Tuning a nanobody against a phage carbon storage regulator

The target is the carbon storage regulator from an unclassified Caudoviricetes virus: MLVFHRKSGQGAEIKHKVSGRTYSIDYMYLEGNGAHLRINNVEIKRQLNRPFYLDEDEEVMVVPIQKDSSFRLGIDASKSVWNIRRKEVAETVATKPQMN

The starting binder is a nanobody, numbered sequentially rather than by an antibody scheme: QVQLVESGGGVVQTGDSLMLSCTVSGHTLRRNNRGWFRQTPRKQREFVAAIRFLSGEPIYGNSVKGRFTVSRDNAKNMVYLRMNSLKPEDTAVYFCAVILFLLDGDPPDSYVEYWGQGTQVTVSS

This is the structural model for those sequences.
Amino acid sequence: MLVFHRKSGQGAEIKHKVSGRTYSIDYMYLEGNGAHLRINNVEIKRQLNRPFYLDEDEEVMVVPIQKDSSFRLGIDASKSVWNIRRKEVAETVATKPQMN
Amino acid sequence: QVQLVESGGGVVQTGDSLMLSCTVSGHTLRRNNRGWFRQTPRKQREFVAAIRFLSGEPIYGNSVKGRFTVSRDNAKNMVYLRMNSLKPEDTAVYFCAVILFLLDGDPPDSYVEYWGQGTQVTVSS
């Protein structure tokens, strides 16, 4: 499993070597026991330390991890099939919504 | 209900080999990692070996590296631990585990979802 230390607005790209199918993941912010992510421009909230799959064939697994006040993005996929790279700068940095 | 069933434990002599196996029954996460842990009455539980589901990469604890081999049969939903050159220090209850993920720098049991009941391995002098 590849593990990337990420700050808000940073993420990863997972691209199929043959088809070019691409998953773009951005880490936005933490809320409670979850992380807000943007995956191919769709915002979702996922539980910390719980794996989920990006695809129906269960070829690409992602785990949002919080440890030592640091967010980490864990990605497990076959490196023979998928190119996995970190993304260092996002065009838009999401902030935690202000609570009333 | 998820149940992990270990088999193959017993009493053996120093220098012997033994193979443990583990079967998972019930509803579980598909394509999860499998591991082996062991415990003696006077020590904390120790990581023995694990195998990553997607890559098939084996990972070993330092005390067993070179002597033990973890393997899997995905068609039978089984994981195996072959233990060679057994020593009295290997005497323990061995537990199969379903592991959500493995993270370097964390104790391997931090992310165990399910534990087996355990099987006793006793290595006589």
């Amino acid at each position: 499993m590849l593990v990337f230390h990420r700050k808000s607005g940073q993420g990863a790209e997972i691209k199929h070597k043959v088809s070019g199918r691409t998953y773009s993941i951005d880490y936005m912010y933490l809320e409670g026991n979850g992380a807000h992510l943007r995956i191919n421009n769709v915002e979702i909230k996922r539980q910390l330390n719980r794996p989920f799959y990006l695809d129906e064939d269960e070829e690409v697994m992602v785990v949002p991890i919080q440890k030592d006040s640091s967010f980490r993005l864990g990605i497990d996929a076959s490196k023979s099939v998928w190119n996995i790279r970190r993304k260092e700068v996002a065009e838009t940095v999401a902030t935690k919504p202000q609570m009333n | 209900q998820v149940q992990l069933v270990e088999s193959g434990g017993g009493v053996v002599q120093t220098g012997d080999s033994l193979m443990l196996s583990c079967t998972v029954s019930g509803h579980t996460l598909r394509r999860n990692n499998r591991g082996w842990f062991r415990q003696t009455p006077r020590k904390q539980r120790e990581f023995v070996a694990a195998i990553r589901f997607l890559s098939g990469e084996p990972i070993y604890g330092n005390s067993v590296k070179g002597r033990f081999t973890v393997s899997r049969d995905n068609a039978k939903n089984m994981v195996y631990l072959r233990m060679n050159s057994l020593k009295p220090e290997d005497t323990a209850v061995y537990f199969c585990a379903v592991i959500l993920f493995l993270l370097d720098g964390d104790p391997p049991d931090s992310y165990v979802e399910y534990w087996g009941q355990g099987t006793q391995v006793t290595v006589s002098s």

Every structure here, and every gain, loss or tie, is a computational estimate rather than a measurement.

What happens when the binder's CDR3 loop takes the swaps F101H and L103I? The variant ranks worse than the starting design. Originally, Phe101 lies against the target's Met1, Asn49, Val63 and Ile65, and Leu103 against Val3 and Ile65. The variant cannot be placed reliably. Polar histidine may suit this mostly greasy patch poorly, though either swap could be responsible.

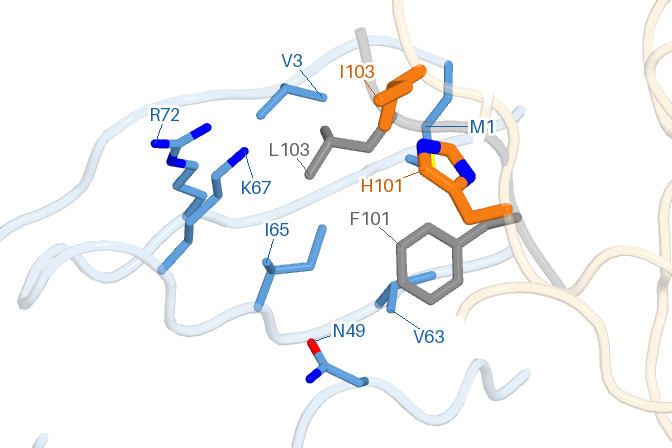
F101H and L103I overlaid on the earlier pose near target Val3, Val63 and Ile65, with old side chains gray, new ones orange and target residues blue. Each close-up shows one of several predicted models, with close polar atoms joined by dashes; the text follows the consensus of the predictions, so the two can differ.

How do L103F and Y111F, both in CDR3, fare? The calculation disfavors them. Phenylalanine adds bulk where Leu103 meets the target's Val3 and Ile65, while Tyr111, which only grazes the target's Asn49, loses its hydroxyl. Crowding is possible, but no dependable pose emerges to show it.

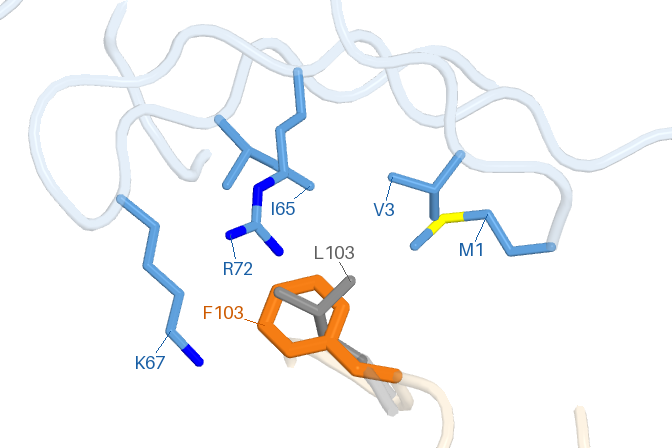
L103F overlaid on the earlier pose, near target Val3, Ile65 and Lys67.

What about L54F in CDR2 together with F101Y? This step ranks worse. The binder's Leu54, which rests against the target's Asp76, becomes a larger ring, and Phe101 gains a polar hydroxyl. The variant's placement is uncertain, so the new contacts are unknown.

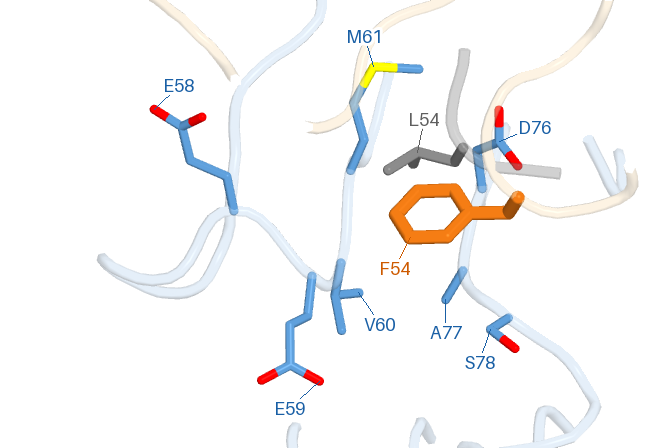
L54F near target Val60, Met61 and Asp76.

What does F101W do alone? It is expected to give a weaker binder, and the model cannot settle on a pose. With only this swap made, a reasonable inference is that tryptophan's double ring fits poorly among the target's Met1, Asn49, Val63 and Ile65.

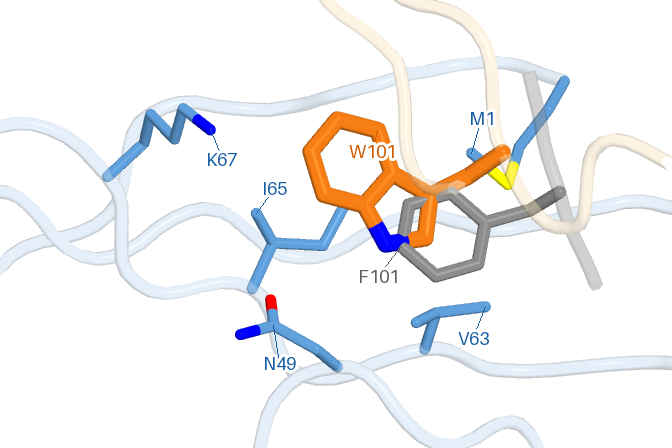
F101W with target Met1, Asn49, Val63 and Ile65.

How does CDR1 respond to R30H and R31Y? The pair is disfavored. The binder's Arg30 only brushes the target, but Arg31 hydrogen-bonds through its backbone to the target's Tyr53 and also bonds to the backbone of the target's Asp57 and Glu58. Giving up positive charge beside this acidic loop may hurt, although the variant has no trustworthy pose.

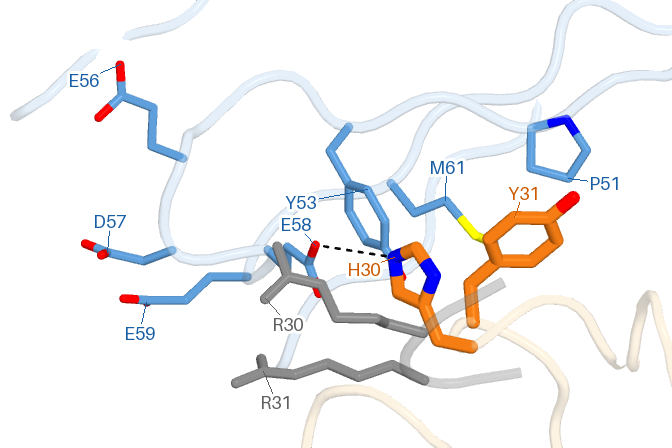
R30H and R31Y near target Tyr53, Asp57 and Glu58.

What comes of L100A and F101R in CDR3? The design ranks worse. Alanine removes most of the side chain that leans on the target's Arg50 and Pro51, and arginine brings a charge to the patch around Val63 and Ile65. Either could cost hydrophobic contact, but the modelled complex is too uncertain to say.

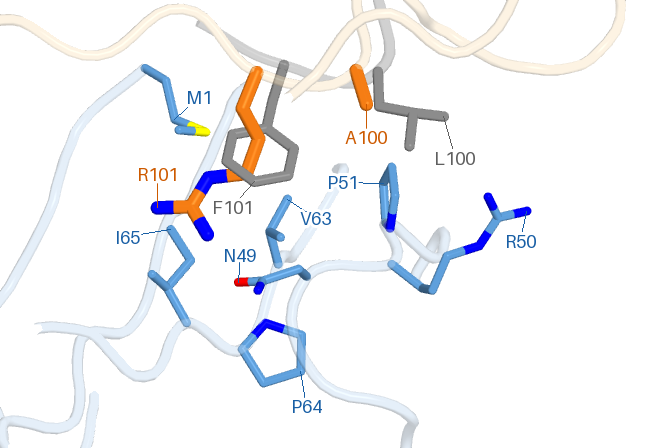
L100A and F101R overlaid on the earlier pose, near target Arg50, Pro51 and Val63.

What if R31W is combined with R52D in CDR2? A weaker binder is predicted, with no clear pose. Tryptophan replaces the arginine bonded to the target's acidic loop. The binder's Arg52, which just reaches the target's Met1, turns negative and might be repelled by the target's nearby Asp76.

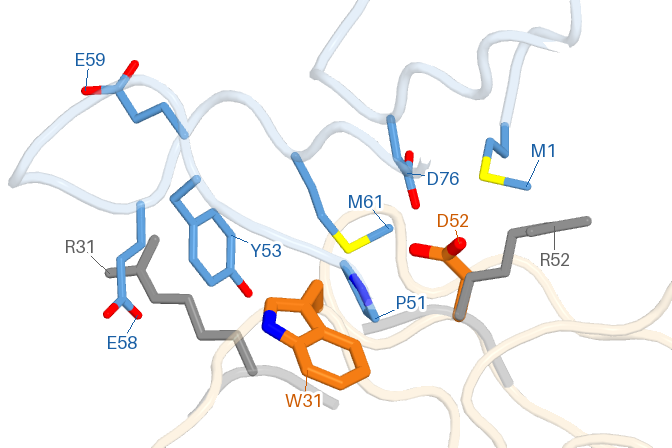
R31W and R52D overlaid on the earlier pose, near target Met1, Glu58 and Asp76.

Where do R52E and L100F lead? They too rank worse, so the starting sequence remains the best design so far. Binder position 52 again becomes acidic, and a rigid ring replaces the leucine beside the target's Arg50 and Pro51. Without a reliable pose, the cause stays open.

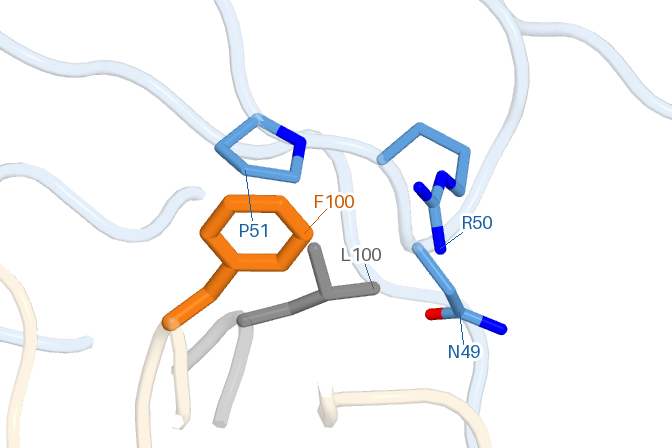
L100F beside target Asn49, Arg50 and Pro51.

What is the effect of R31K with R52M? The pair ranks far better and is carried forward as the best design so far. Lys31 keeps the positive charge and hydrogen bonds of Arg31. Met52 nestles against the target's Met1 and Asp76, where arginine made only glancing contact with Met1. The binder's Leu54 also gains contact with the target's Val60 and Met61, and a backbone hydrogen bond to Asp76. A flexible, uncharged residue at 52 may let CDR2 sit closer, though this step cannot separate the swaps.

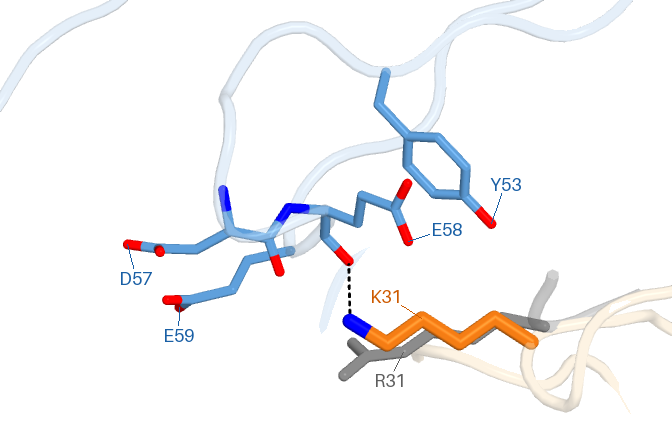
R31K with target Tyr53, Asp57 and Glu58.

What does F53N in CDR2 change? The ranking stays about level, and the swap is not kept. Phenylalanine and asparagine both merely skim the target's Asp76, so the ring seems to add little directly to the interface.

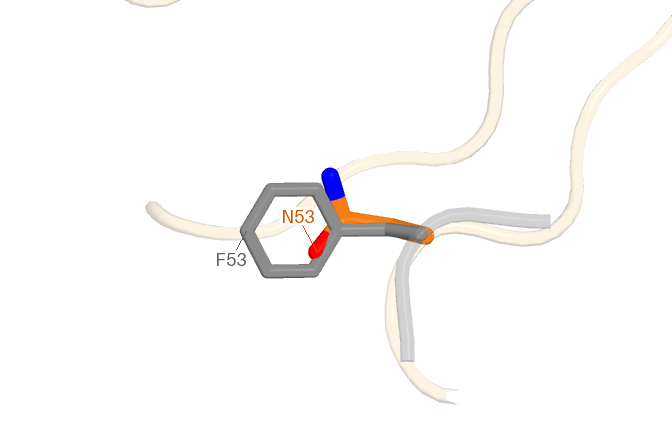
F53N, with no target residue close enough to be drawn.

How do the CDR2 neighbors L54F and S55H perform? The calculation strongly disfavors them. Phe54 loses leucine's contacts with the target's Tyr53, Val60 and Met61, and its backbone bond to Asp76. His55 still hydrogen-bonds to Asp76 and reaches the target's Lys79, but lacks serine's backbone bond. The binder's Met52 loses its contacts too, and its Glu57 no longer bonds to the backbone of the target's Met1. Although binder Leu29 now meets target Tyr53, the larger side chains appear to unseat CDR2.

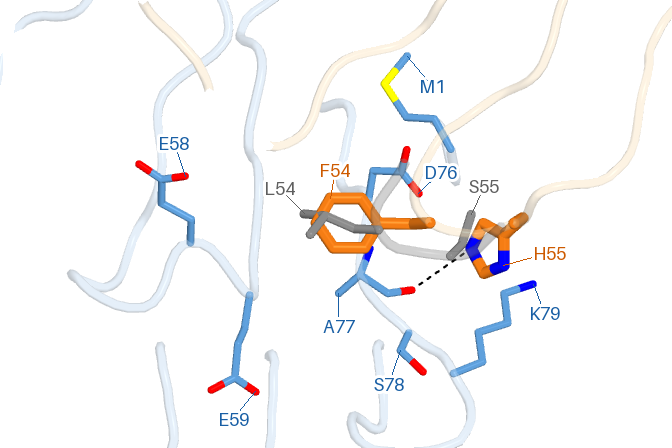
L54F and S55H near target Glu59, Asp76 and Lys79.

What follows from L29V in CDR1? It ranks better and joins the best design so far. Neither leucine nor valine touches the target steadily here. Meanwhile, the binder's Lys31 loses its backbone bond to the target's Tyr53, and Met52 its contact with the target's Met1. The contacts do not explain this gain.

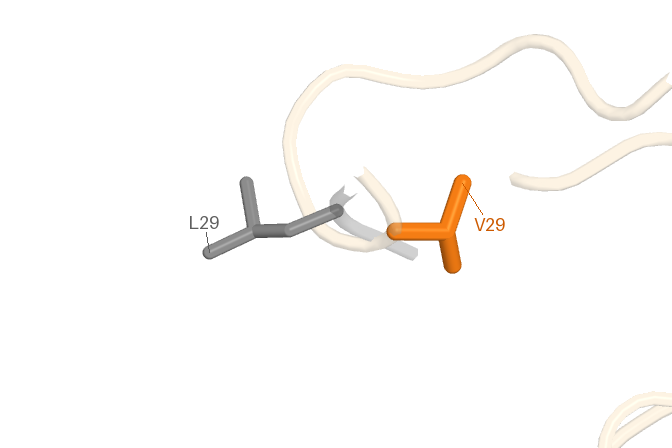
L29V, with no target residue within drawing range.

How does F53Q compare with that design? It is expected to be a weaker binder. Glutamine, like phenylalanine, hardly reaches the target's Asp76, and Lys31 even recovers its bond to the target's Tyr53. Since the similarly polar asparagine was neutral earlier, neither polarity nor the contacts account for the drop.

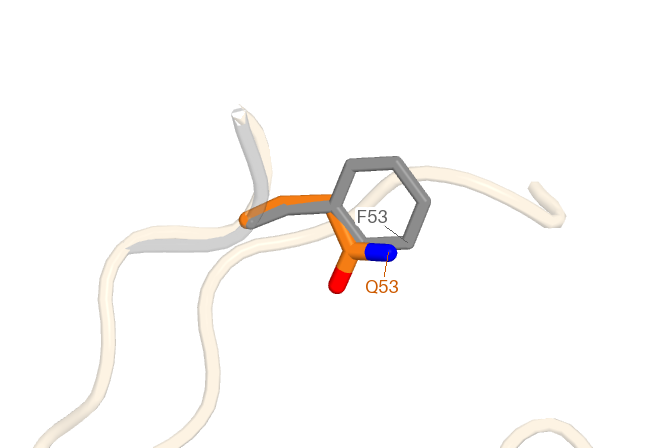
F53Q, with no target residue near enough to show.

What does F101Y do by itself? The swap is disfavored. Tyrosine meets the same target residues as phenylalanine, namely Met1, Asn49, Val63 and Ile65, but the binder's Tyr111 loses contact with Asn49. The added hydroxyl may be awkward to accommodate in this largely nonpolar site.

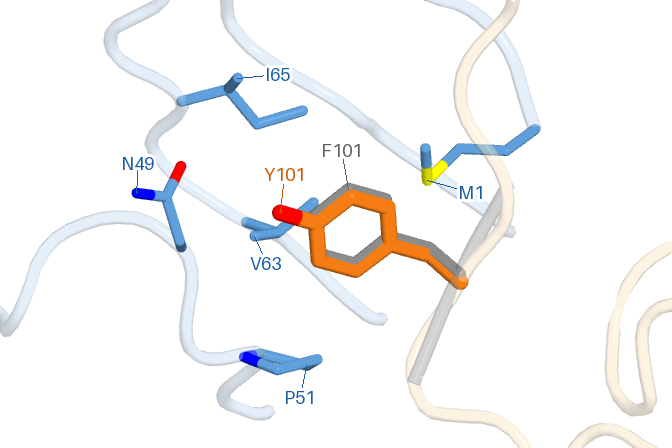
F101Y among target Met1, Asn49, Val63 and Ile65.

What about R34M in CDR1 with E57D in CDR2? This step ranks far worse. Binder position 34 has no steady target contact before or after. At binder position 57, the shorter aspartate gives up glutamate's hydrogen bond to the backbone of the target's Met1 and forms a salt bridge with Lys79, while staying near the like-charged Asp76. The lost reach may matter, but so may an indirect effect of R34M.

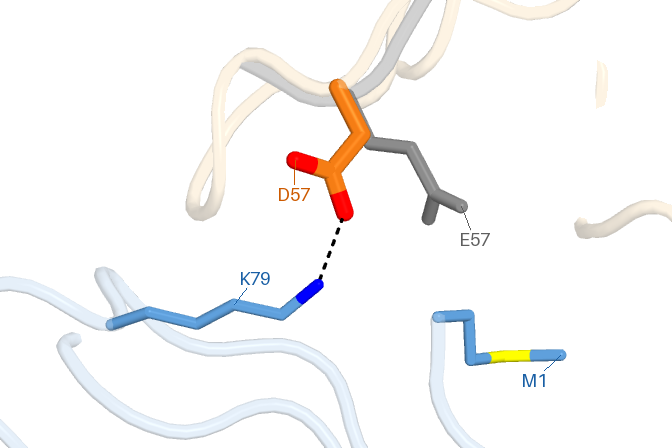
E57D with target Met1 and Lys79.

How are L54Q and F101D received? The calculation predicts a much weaker binder and finds no convincing pose. Leu54 had lain along the target's Glu59, Val60, Met61, Asp76 and Ala77, and Phe101 against the patch around Val63. Making one polar and the other charged probably sacrifices hydrophobic contact at both sites.

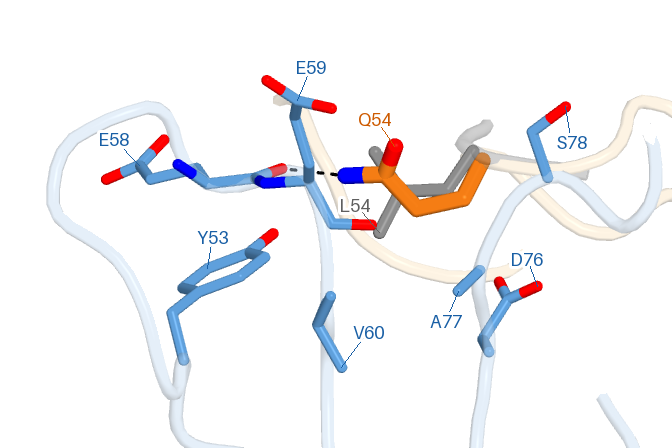
L54Q near target Glu59, Val60 and Asp76.

What happens when F101Y is paired with L103A? The pair ranks worse. Tyr101 adds contact with the target's Pro51 and a hydrogen bond to Asn49, and the binder's Met52 returns to the target's Met1. Ala103 gives up leucine's close fit against Val3 and Ile65. Tyrosine was also disfavored alone, making it the likelier culprit despite its new bond.

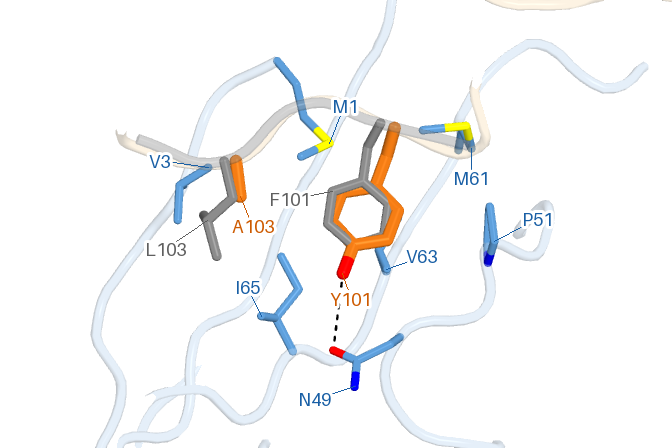
F101Y and L103A near target Val3, Asn49, Pro51 and Ile65.

And how does L103A fare with L102V, its CDR3 neighbor? The calculation favors this pair, which becomes the best design so far. Val102, like leucine, only grazes the target's Met1, and Ala103 lightly touches Met1, Val3 and Ile65. The binder's Asp106 loses its salt bridge to the target's Lys67. However, binder Met52 and Glu57 now rest against Met1, and Phe101 reaches the target's Pro51. Smaller side chains may let the loops settle closer, though neither swap was tested alone.

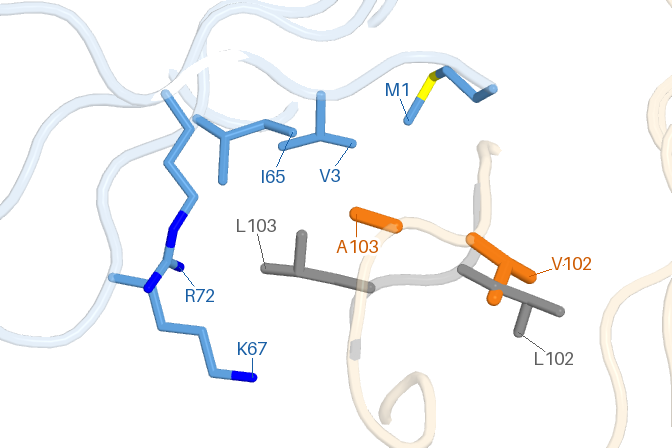
L102V and L103A near target Met1, Val3 and Ile65.

What does K31R, a return to the original residue, do? It ranks about the same, so lysine stays. Lys31 hydrogen-bonds to the target's Tyr53, Asp57 and Glu58 in this design, whereas arginine only brushes them. The tie hints that R52M drove the earlier large gain, although the surrounding sequence has since changed.

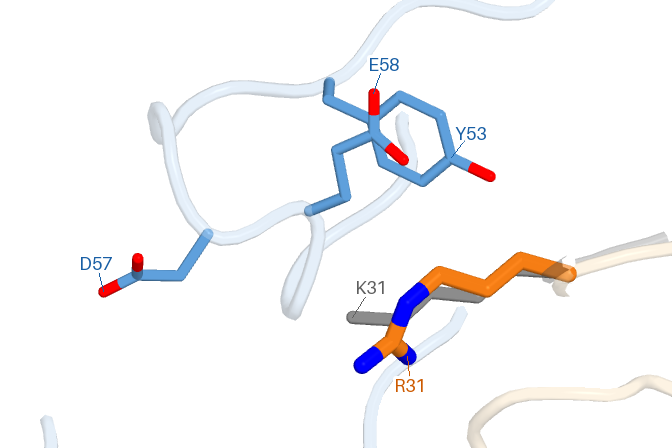
K31R beside target Tyr53, Asp57 and Glu58.

The best design overall carries L29V, R31K, R52M, L102V and L103A. It ranks far better than the start, and its interface is predicted with confidence.

Its sequence is: QVQLVESGGGVVQTGDSLMLSCTVSGHTVRKNNRGWFRQTPRKQREFVAAIMFLSGEPIYGNSVKGRFTVSRDNAKNMVYLRMNSLKPEDTAVYFCAVILFVADGDPPDSYVEYWGQGTQVTVSS

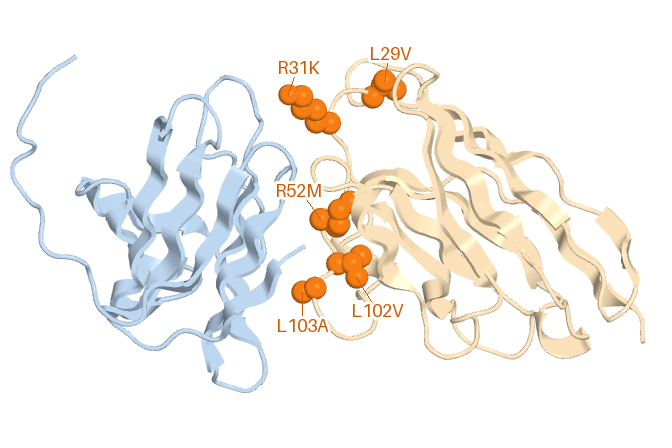
The whole final complex, with the target pale blue, the binder pale orange and the side chains that differ from the start as orange spheres.

For this target, the predictions favor hydrophobic side chains of the right size in both CDR2 and CDR3. Phe101 suits the target's Met1, Asn49, Pro51, Val63 and Ile65, and every variant replacing it ranks worse, even with tyrosine. Leu100 covers the target's Arg50 and Pro51, while smaller residues at binder positions 102 and 103 are favored together. In CDR2, Met52 lies against the target's Met1 and Asp76, and Leu54 against Val60 and Met61.

Polar contacts surround these sites. Lysine or arginine serves at binder position 31, facing the target's acidic loop. The binder's Ser55 bonds to the target's Asp76, and its Glu57 to the backbone of Met1. Its Asp104, never varied, bonds to the target's Lys67 and forms a salt bridge with Arg72.

The predictions discourage aromatic residues at binder position 31, acids at 52, bulkier rings at 54 and 55, and shortening Glu57, although all of this evidence comes from paired swaps. An extra hydrogen bond or salt bridge is no guarantee of a better ranking, and positions without steady target contact, such as 29, can still matter.